# Substitutions in a minibinder against a Nevskiaceae helix-turn-helix protein

Target, a helix-turn-helix protein from Nevskiaceae, or possibly one domain of it: MPANVEKRNPLAVAFGKALRAARDKTDLSQEGLGLACGIDRTYVSMLERGERQPTLTTVFALCAELGIHPEQLVAETRQAFRKGTR

Starting minibinder, 67 residues: MSIKEEVKSAAKEMDKEEFEEWGDNRFASILRAIASSDGDSEELFELLIEFLSAFEEKQQEFLEKEG

Predicted starting complex, target first:
Amino acid sequence: MPANVEKRNPLAVAFGKALRAARDKTDLSQEGLGLACGIDRTYVSMLERGERQPTLTTVFALCAELGIHPEQLVAETRQAFRKGTR
Amino acid sequence: MSIKEEVKSAAKEMDKEEFEEWGDNRFASILRAIASSDGDSEELFELLIEFLSAFEEKQQEFLEKEG
């Protein structure tokens, strides 16, 4: 294990920030989004915190419910990734 | 072979369920590459976007055939 474990997977953190921001533009809670997508609400929470990487199927389901294109979510992730993960 | 050609070939050879599983695995590999690259992520993000566009297009075709 690295001596400093603060550093998480920067991509997963960036994606989580993008996902949370997209969900914040809707009225959906993590639970509401999860139910609509047929995925665990815990998994949604883990994704938003950067603790898990999404599957492709999950990304498409999330985007459909959030009313955005997957490319848009990836573009936001790219921007957050370049800015850094803090 | 371009990622677009990979997706088209997979869609031709697989049923919907197999294609979705293949897609999940390919997506995960691209994400892992981005997470590990540190210096070449822009090209990998472009690859990811192209993959998503191509995959979505073929997935839609599966839905139309089954509908």

The site on the target was largely helical. It combined a hydrophobic surface (L11, L56, V59, F60, V74, F81) with a helix start at T55 to T57 and the charged residues E71, R78 and R82. The binder faced it with helices 2 and 3. All structures and outcomes here were computed, and none was confirmed by experiment.

## Trial 1: F27L

F27L lowered predicted affinity relative to the starting design. The phenylalanine, in helix 2, had rested against target P54, T55, L56 and V59, whereas leucine reached only L56. Binder D24 also lost its hydrogen bond to the target T57 backbone. The smaller side chain probably underfilled this patch, and F27 stayed.

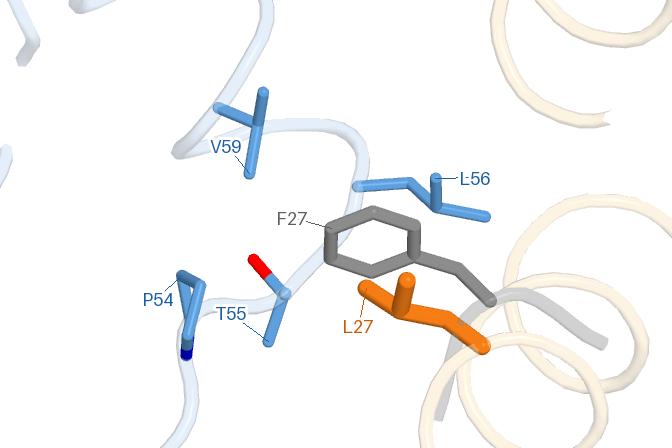
F27L beside target P54, T55, L56 and V59, with the old side chain gray, the new one orange and target residues blue. Each close-up shows one of several predicted models, with close polar atoms joined by dashes; the text follows the consensus of the predictions, so the two can differ.

## Trial 2: F45Y

With F45Y, the design was less likely to bind, by the model, and was set aside. In helix 3, F45 had touched target L11, R78 and F81; tyrosine kept only R78, and binder I34 lost target F81. The added hydroxyl may have been hard to accommodate in these mostly nonpolar surroundings.

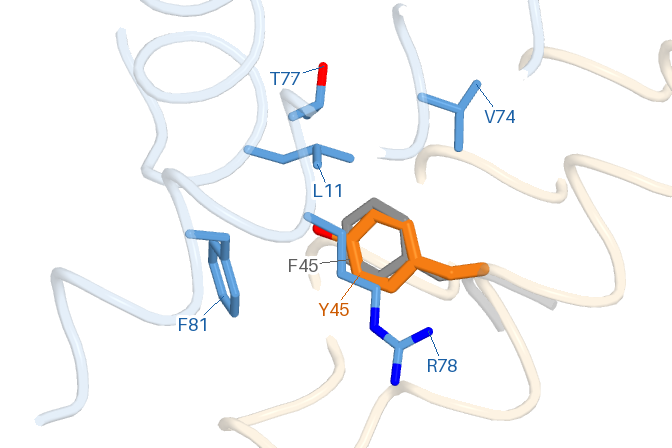
F45Y among target L11, V74, T77, R78 and F81.

## Trial 3: D24E

Predicted affinity was higher with D24E, which became the current lead. Like aspartate, the glutamate in helix 2 hydrogen-bonded to target T57 and to the backbone of L56 and T57, but it also lay against T55 and L56. Carboxylates suit the free backbone NH groups at a helix start, and the extra methylene plausibly added packing while preserving that arrangement.

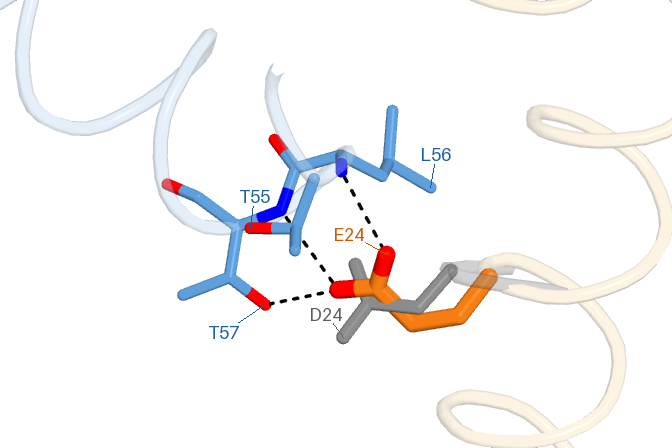
D24E at target T55, L56 and T57.

## Trial 4: E24D/F27L/F45L

E24D/F27L/F45L gave far lower predicted affinity than the current lead. The original residues had covered the target from T55 and L56 across to L11 and F81. The variant could not be placed reliably, so its contacts were unknown. Shortening all three side chains may have removed too much packing.

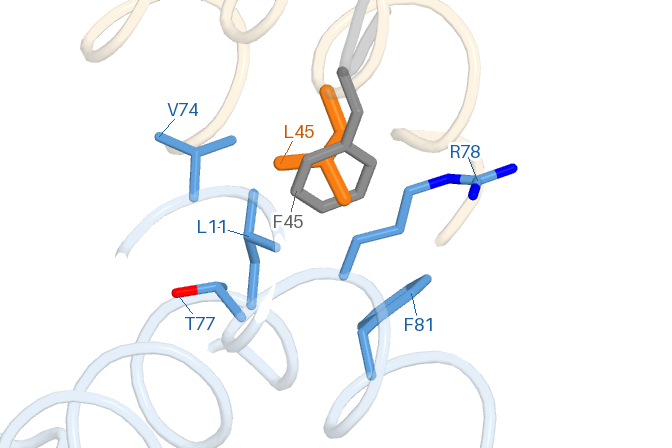
F45L with target L11, V74, T77, R78 and F81.

## Trial 5: L31M

L31M left predicted affinity about the same and was not adopted. Methionine kept this helix 2 position's contact with target L11 and extended to P54. The position seemed to accept either aliphatic side chain, with no evident reward for the longer reach.

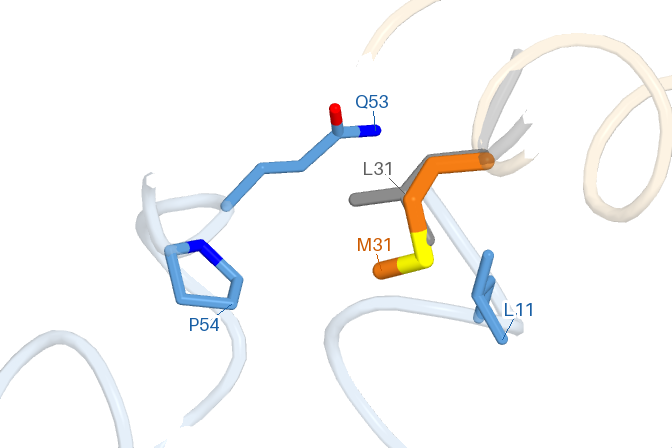
L31M near target L11, Q53 and P54.

## Trial 6: E24Y

By the model, E24Y made binding far less likely. Tyrosine only grazed target L56, and glutamate's hydrogen bonds to L56 and T57 disappeared, along with its packing on T55. A bulky, neutral ring apparently could not replace a carboxylate at the helix start, so E24 remained.

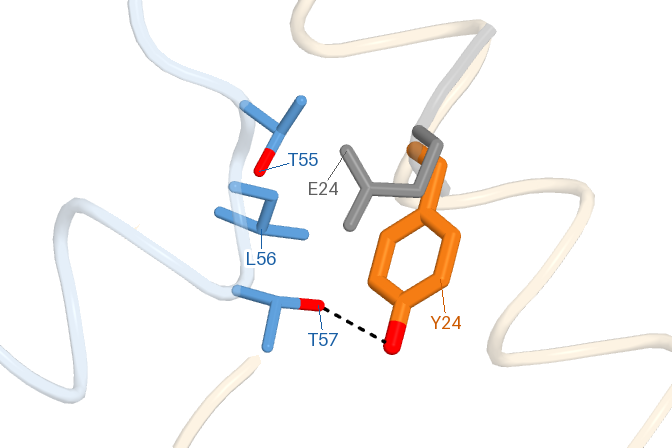
E24Y facing target T55, L56 and T57.

## Trial 7: I34W/A35M/L48Y/L52Y

I34W/A35M/L48Y/L52Y sharply lowered predicted affinity. In the current lead, I34 and A35 of helix 2 met target L11, with I34 also on F81, while L48 and L52 of helix 3 met target V74 and F60, respectively. No dependable binding geometry emerged for the variant. Enlarging all four may have crowded the interface, though no single substitution could be blamed.

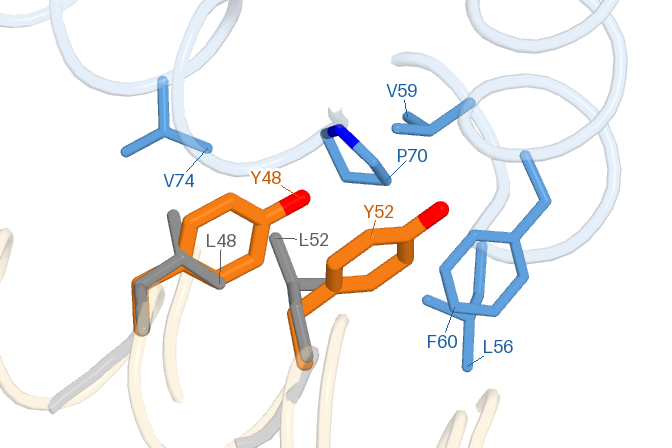
L52Y and L48Y, overlaid on the earlier design's pose, with target L56, V59, F60, P70 and V74.

## Trial 8: F27Y/L31F/L48V

The F27Y/L31F/L48V variant was much less likely to bind, by the model. Binder Y27 kept target T55 and L56 but lost V59, and the shortened V48 scarcely reached target V74. Binder F31 added target V74 to its L11 contact. This and other gains, including a hydrogen bond from binder E56 to target H69, apparently did not compensate.

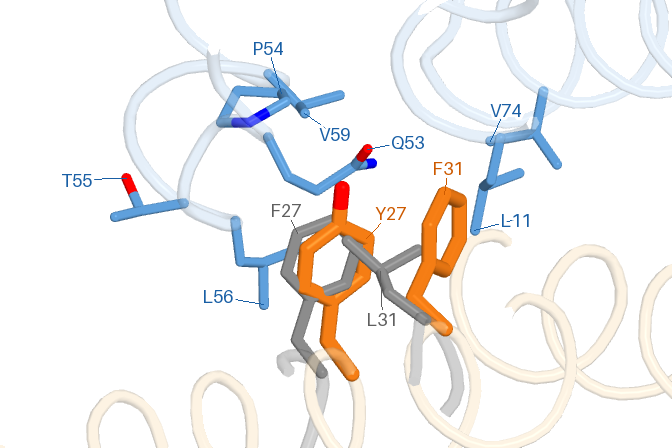
F27Y and L31F with target L11, Q53, P54, T55, L56, V59 and V74.

## Trial 9: F55Y

Predicted affinity was essentially unchanged by F55Y, and the current lead stood. Either ring at this helix 3 position lay against target L56 and F60, although binder L52 lost target F60 in the variant. Unlike at binder position 45, a hydroxyl seemed to be tolerated here.

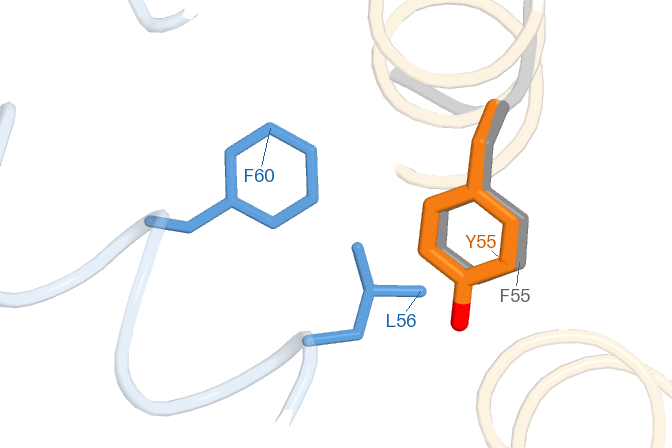
F55Y against target L56 and F60.

## Trial 10: S41P/S53E/F55Y/E56R

S41P/S53E/F55Y/E56R, all in helix 3, raised predicted affinity and became the current lead. Binder R56 kept glutamate's contact with target F60, added H69 and formed a salt bridge with E71. That charge pairing was a plausible cause, but it was not tested alone.

Binder Y55 retained the F55 contacts, and P41, like serine, only brushed target F81. Binder position 53, previously without a steady partner, now put a negative charge near target E71, potentially a repulsive pairing.

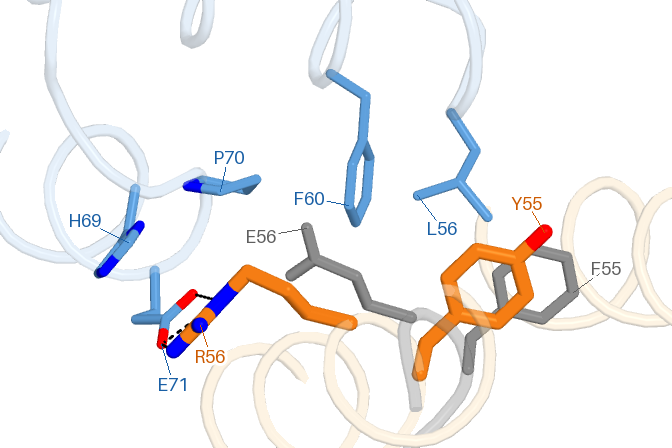
E56R and F55Y with target L56, F60, H69, P70 and E71.

## Trial 11: E24D/E42D/E53S/R56Y

Predicted affinity fell steeply with E24D/E42D/E53S/R56Y. Binder D24 held the backbone hydrogen bonds but lost the other bond to target T57 and the packing on T55 and L56. Binder Y56 kept target F60 but gave up H69 and the E71 salt bridge. These losses probably mattered most, since binder D42 still paired with target R82 and E53S removed a like-charge contact.

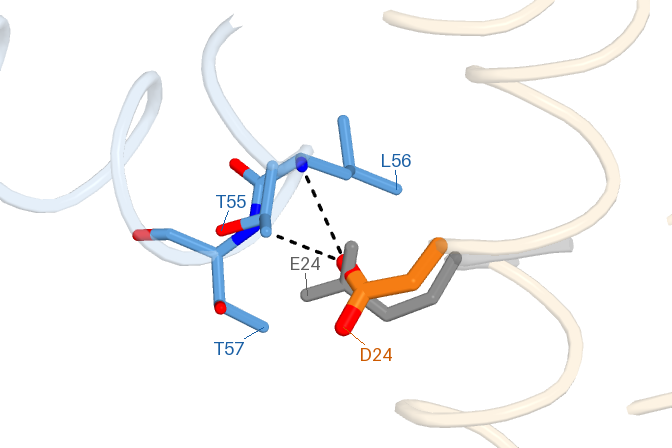
E24D beside target T55, L56 and T57.

## Trial 12: L31M/R32N/E42D

L31M/R32N/E42D was about as likely to bind as the current lead, by the model, and was not carried forward. Binder M31 reached beyond target L11 to Q53 and P54. Binder N32 hydrogen-bonded to target Q53, where arginine had made no lasting contact, and D42 paired with target R78 as well as R82. Binder E24 lost its packing on target T55, but the contacts did not clearly explain why the gains brought nothing.

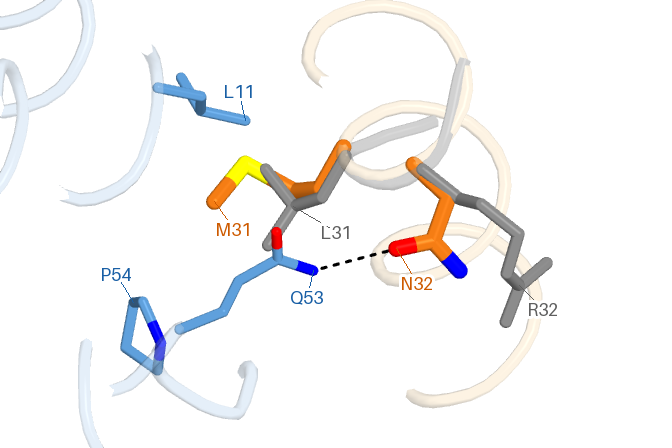
L31M and R32N near target L11, Q53 and P54.

## Trial 13: E24M/L48I/Y55K/R56S

With E24M/L48I/Y55K/R56S, predicted affinity was far lower. The variant had no trustworthy placement on the target. It lacked the carboxylate that had bonded to target L56 and T57, the ring on L56 and F60, and the arginine paired with E71, and it reshaped the side chain on V74. Any of these could have contributed.

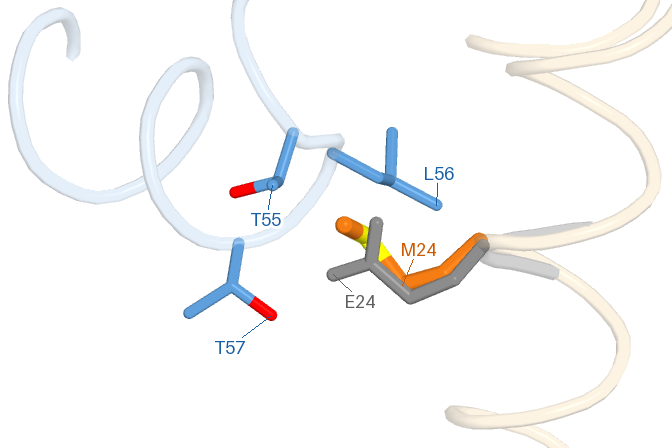
E24M, overlaid on the earlier design's pose, with target T55, L56 and T57.

## Trial 14: F45W/I49E/R56M

F45W/I49E/R56M made binding less likely, by the model. Tryptophan kept the partners of binder F45. However, binder I49 had packed against target V74 and A75, while glutamate hardly met V74. Binder M56 touched target F60, H69 and P70 without the E71 salt bridge. Placing charge by a nonpolar patch and removing it from an ion pair may have outweighed new salt bridges from binder D40 to target R78 and R82.

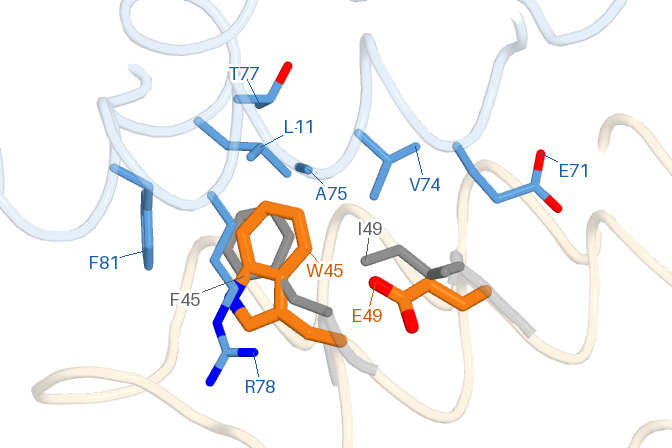
F45W and I49E with target L11, E71, V74, A75, T77, R78 and F81.

## Trial 15: E24M/I49L/Y55F

Predicted affinity was lower for E24M/I49L/Y55F. Binder M24 touched target L56 but made none of glutamate's hydrogen bonds, the likeliest cost. Binder L49 stayed on target V74 while trading A75 for E71, and F55 kept the tyrosine's partners.

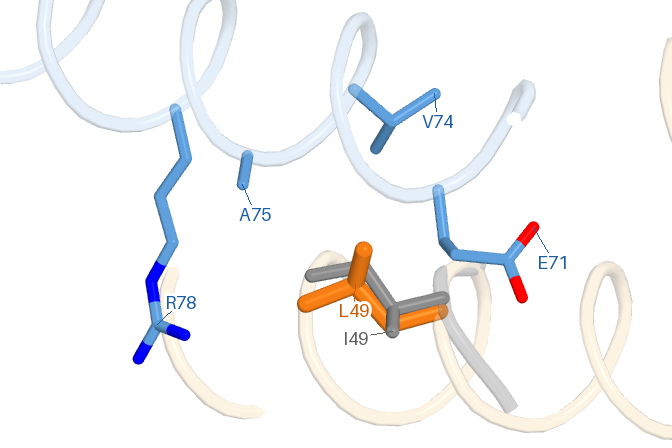
I49L beside target E71, V74, A75 and R78.

## Trial 16: E24Y/F27L/E53Y

By the model, E24Y/F27L/E53Y was far less likely to bind. Binder E24 and F27 had engaged the target around L56, and E53 had sat near target E71; the variant's position was too uncertain to assign new contacts. E24Y and F27L had each lowered predicted affinity alone, so the result said little about E53Y.

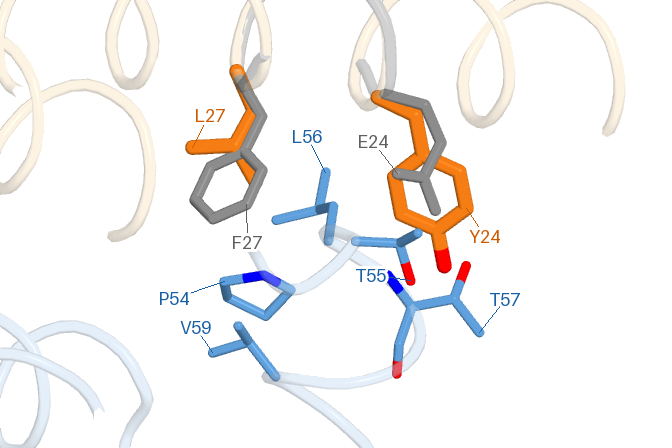
E24Y and F27L, overlaid on the earlier design's pose, with target P54, T55, L56, T57 and V59.

## Trial 17: S36N/E50D/G67Q

S36N/E50D/G67Q gave higher predicted affinity and became the current lead. These binder positions lay in helix 2, helix 3 and the terminal loop, respectively. None had a consistent target contact before or after, so the contacts did not explain the gain.

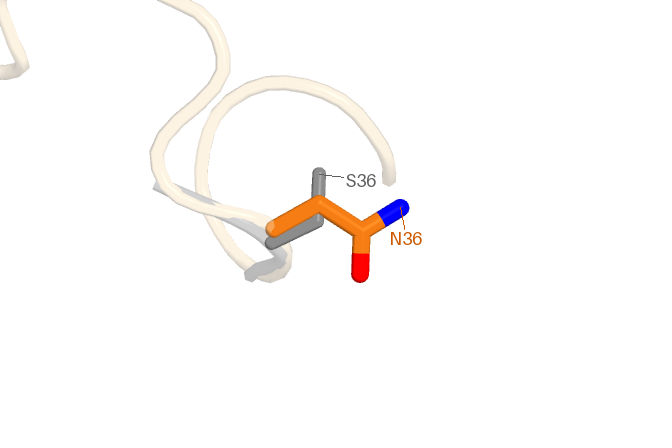
S36N, with no target residue close enough to be drawn.

## Final design

The best design came from trial 17 and carried D24E/S36N/S41P/E50D/S53E/F55Y/E56R/G67Q. Its predicted affinity was far higher than that of the starting design, and its interface was modelled with confidence.

Final sequence: MSIKEEVKSAAKEMDKEEFEEWGENRFASILRAIANSDGDPEELFELLIDFLEAYREKQQEFLEKEQ

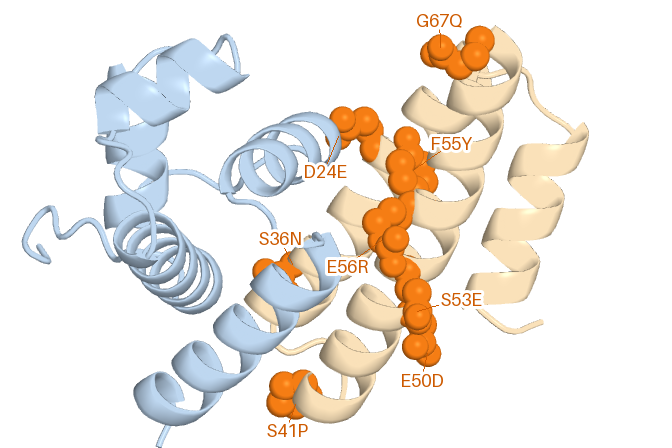
The final complex, with the target pale blue, the binder pale orange and side chains that differ from the start as orange spheres.

## What the target wants from a binder

In binder helix 2, the predictions favored glutamate at position 24, hydrogen-bonding to the helix start at target L56 and T57, and phenylalanine at 27, reaching target V59. In helix 3, they favored phenylalanine at 45, against target L11, R78 and F81. Arginine at binder position 56, paired with target E71, also appeared favorable, though only combined substitutions supported it.

Around these, the best-predicted designs kept aliphatic side chains at binder positions 31 and 34 on target L11, and at 48, 49 and 52 on target V74, with binder F51 on target L56. Binder position 31 accepted leucine or methionine, and 55 accepted phenylalanine or tyrosine.

The predictions disfavored a shorter acid or a tyrosine at binder position 24, leucine at 27 and tyrosine at 45. Less directly, combined substitutions argued against methionine at 24, a charge at 49 and enlarging several hydrophobic interface residues at once.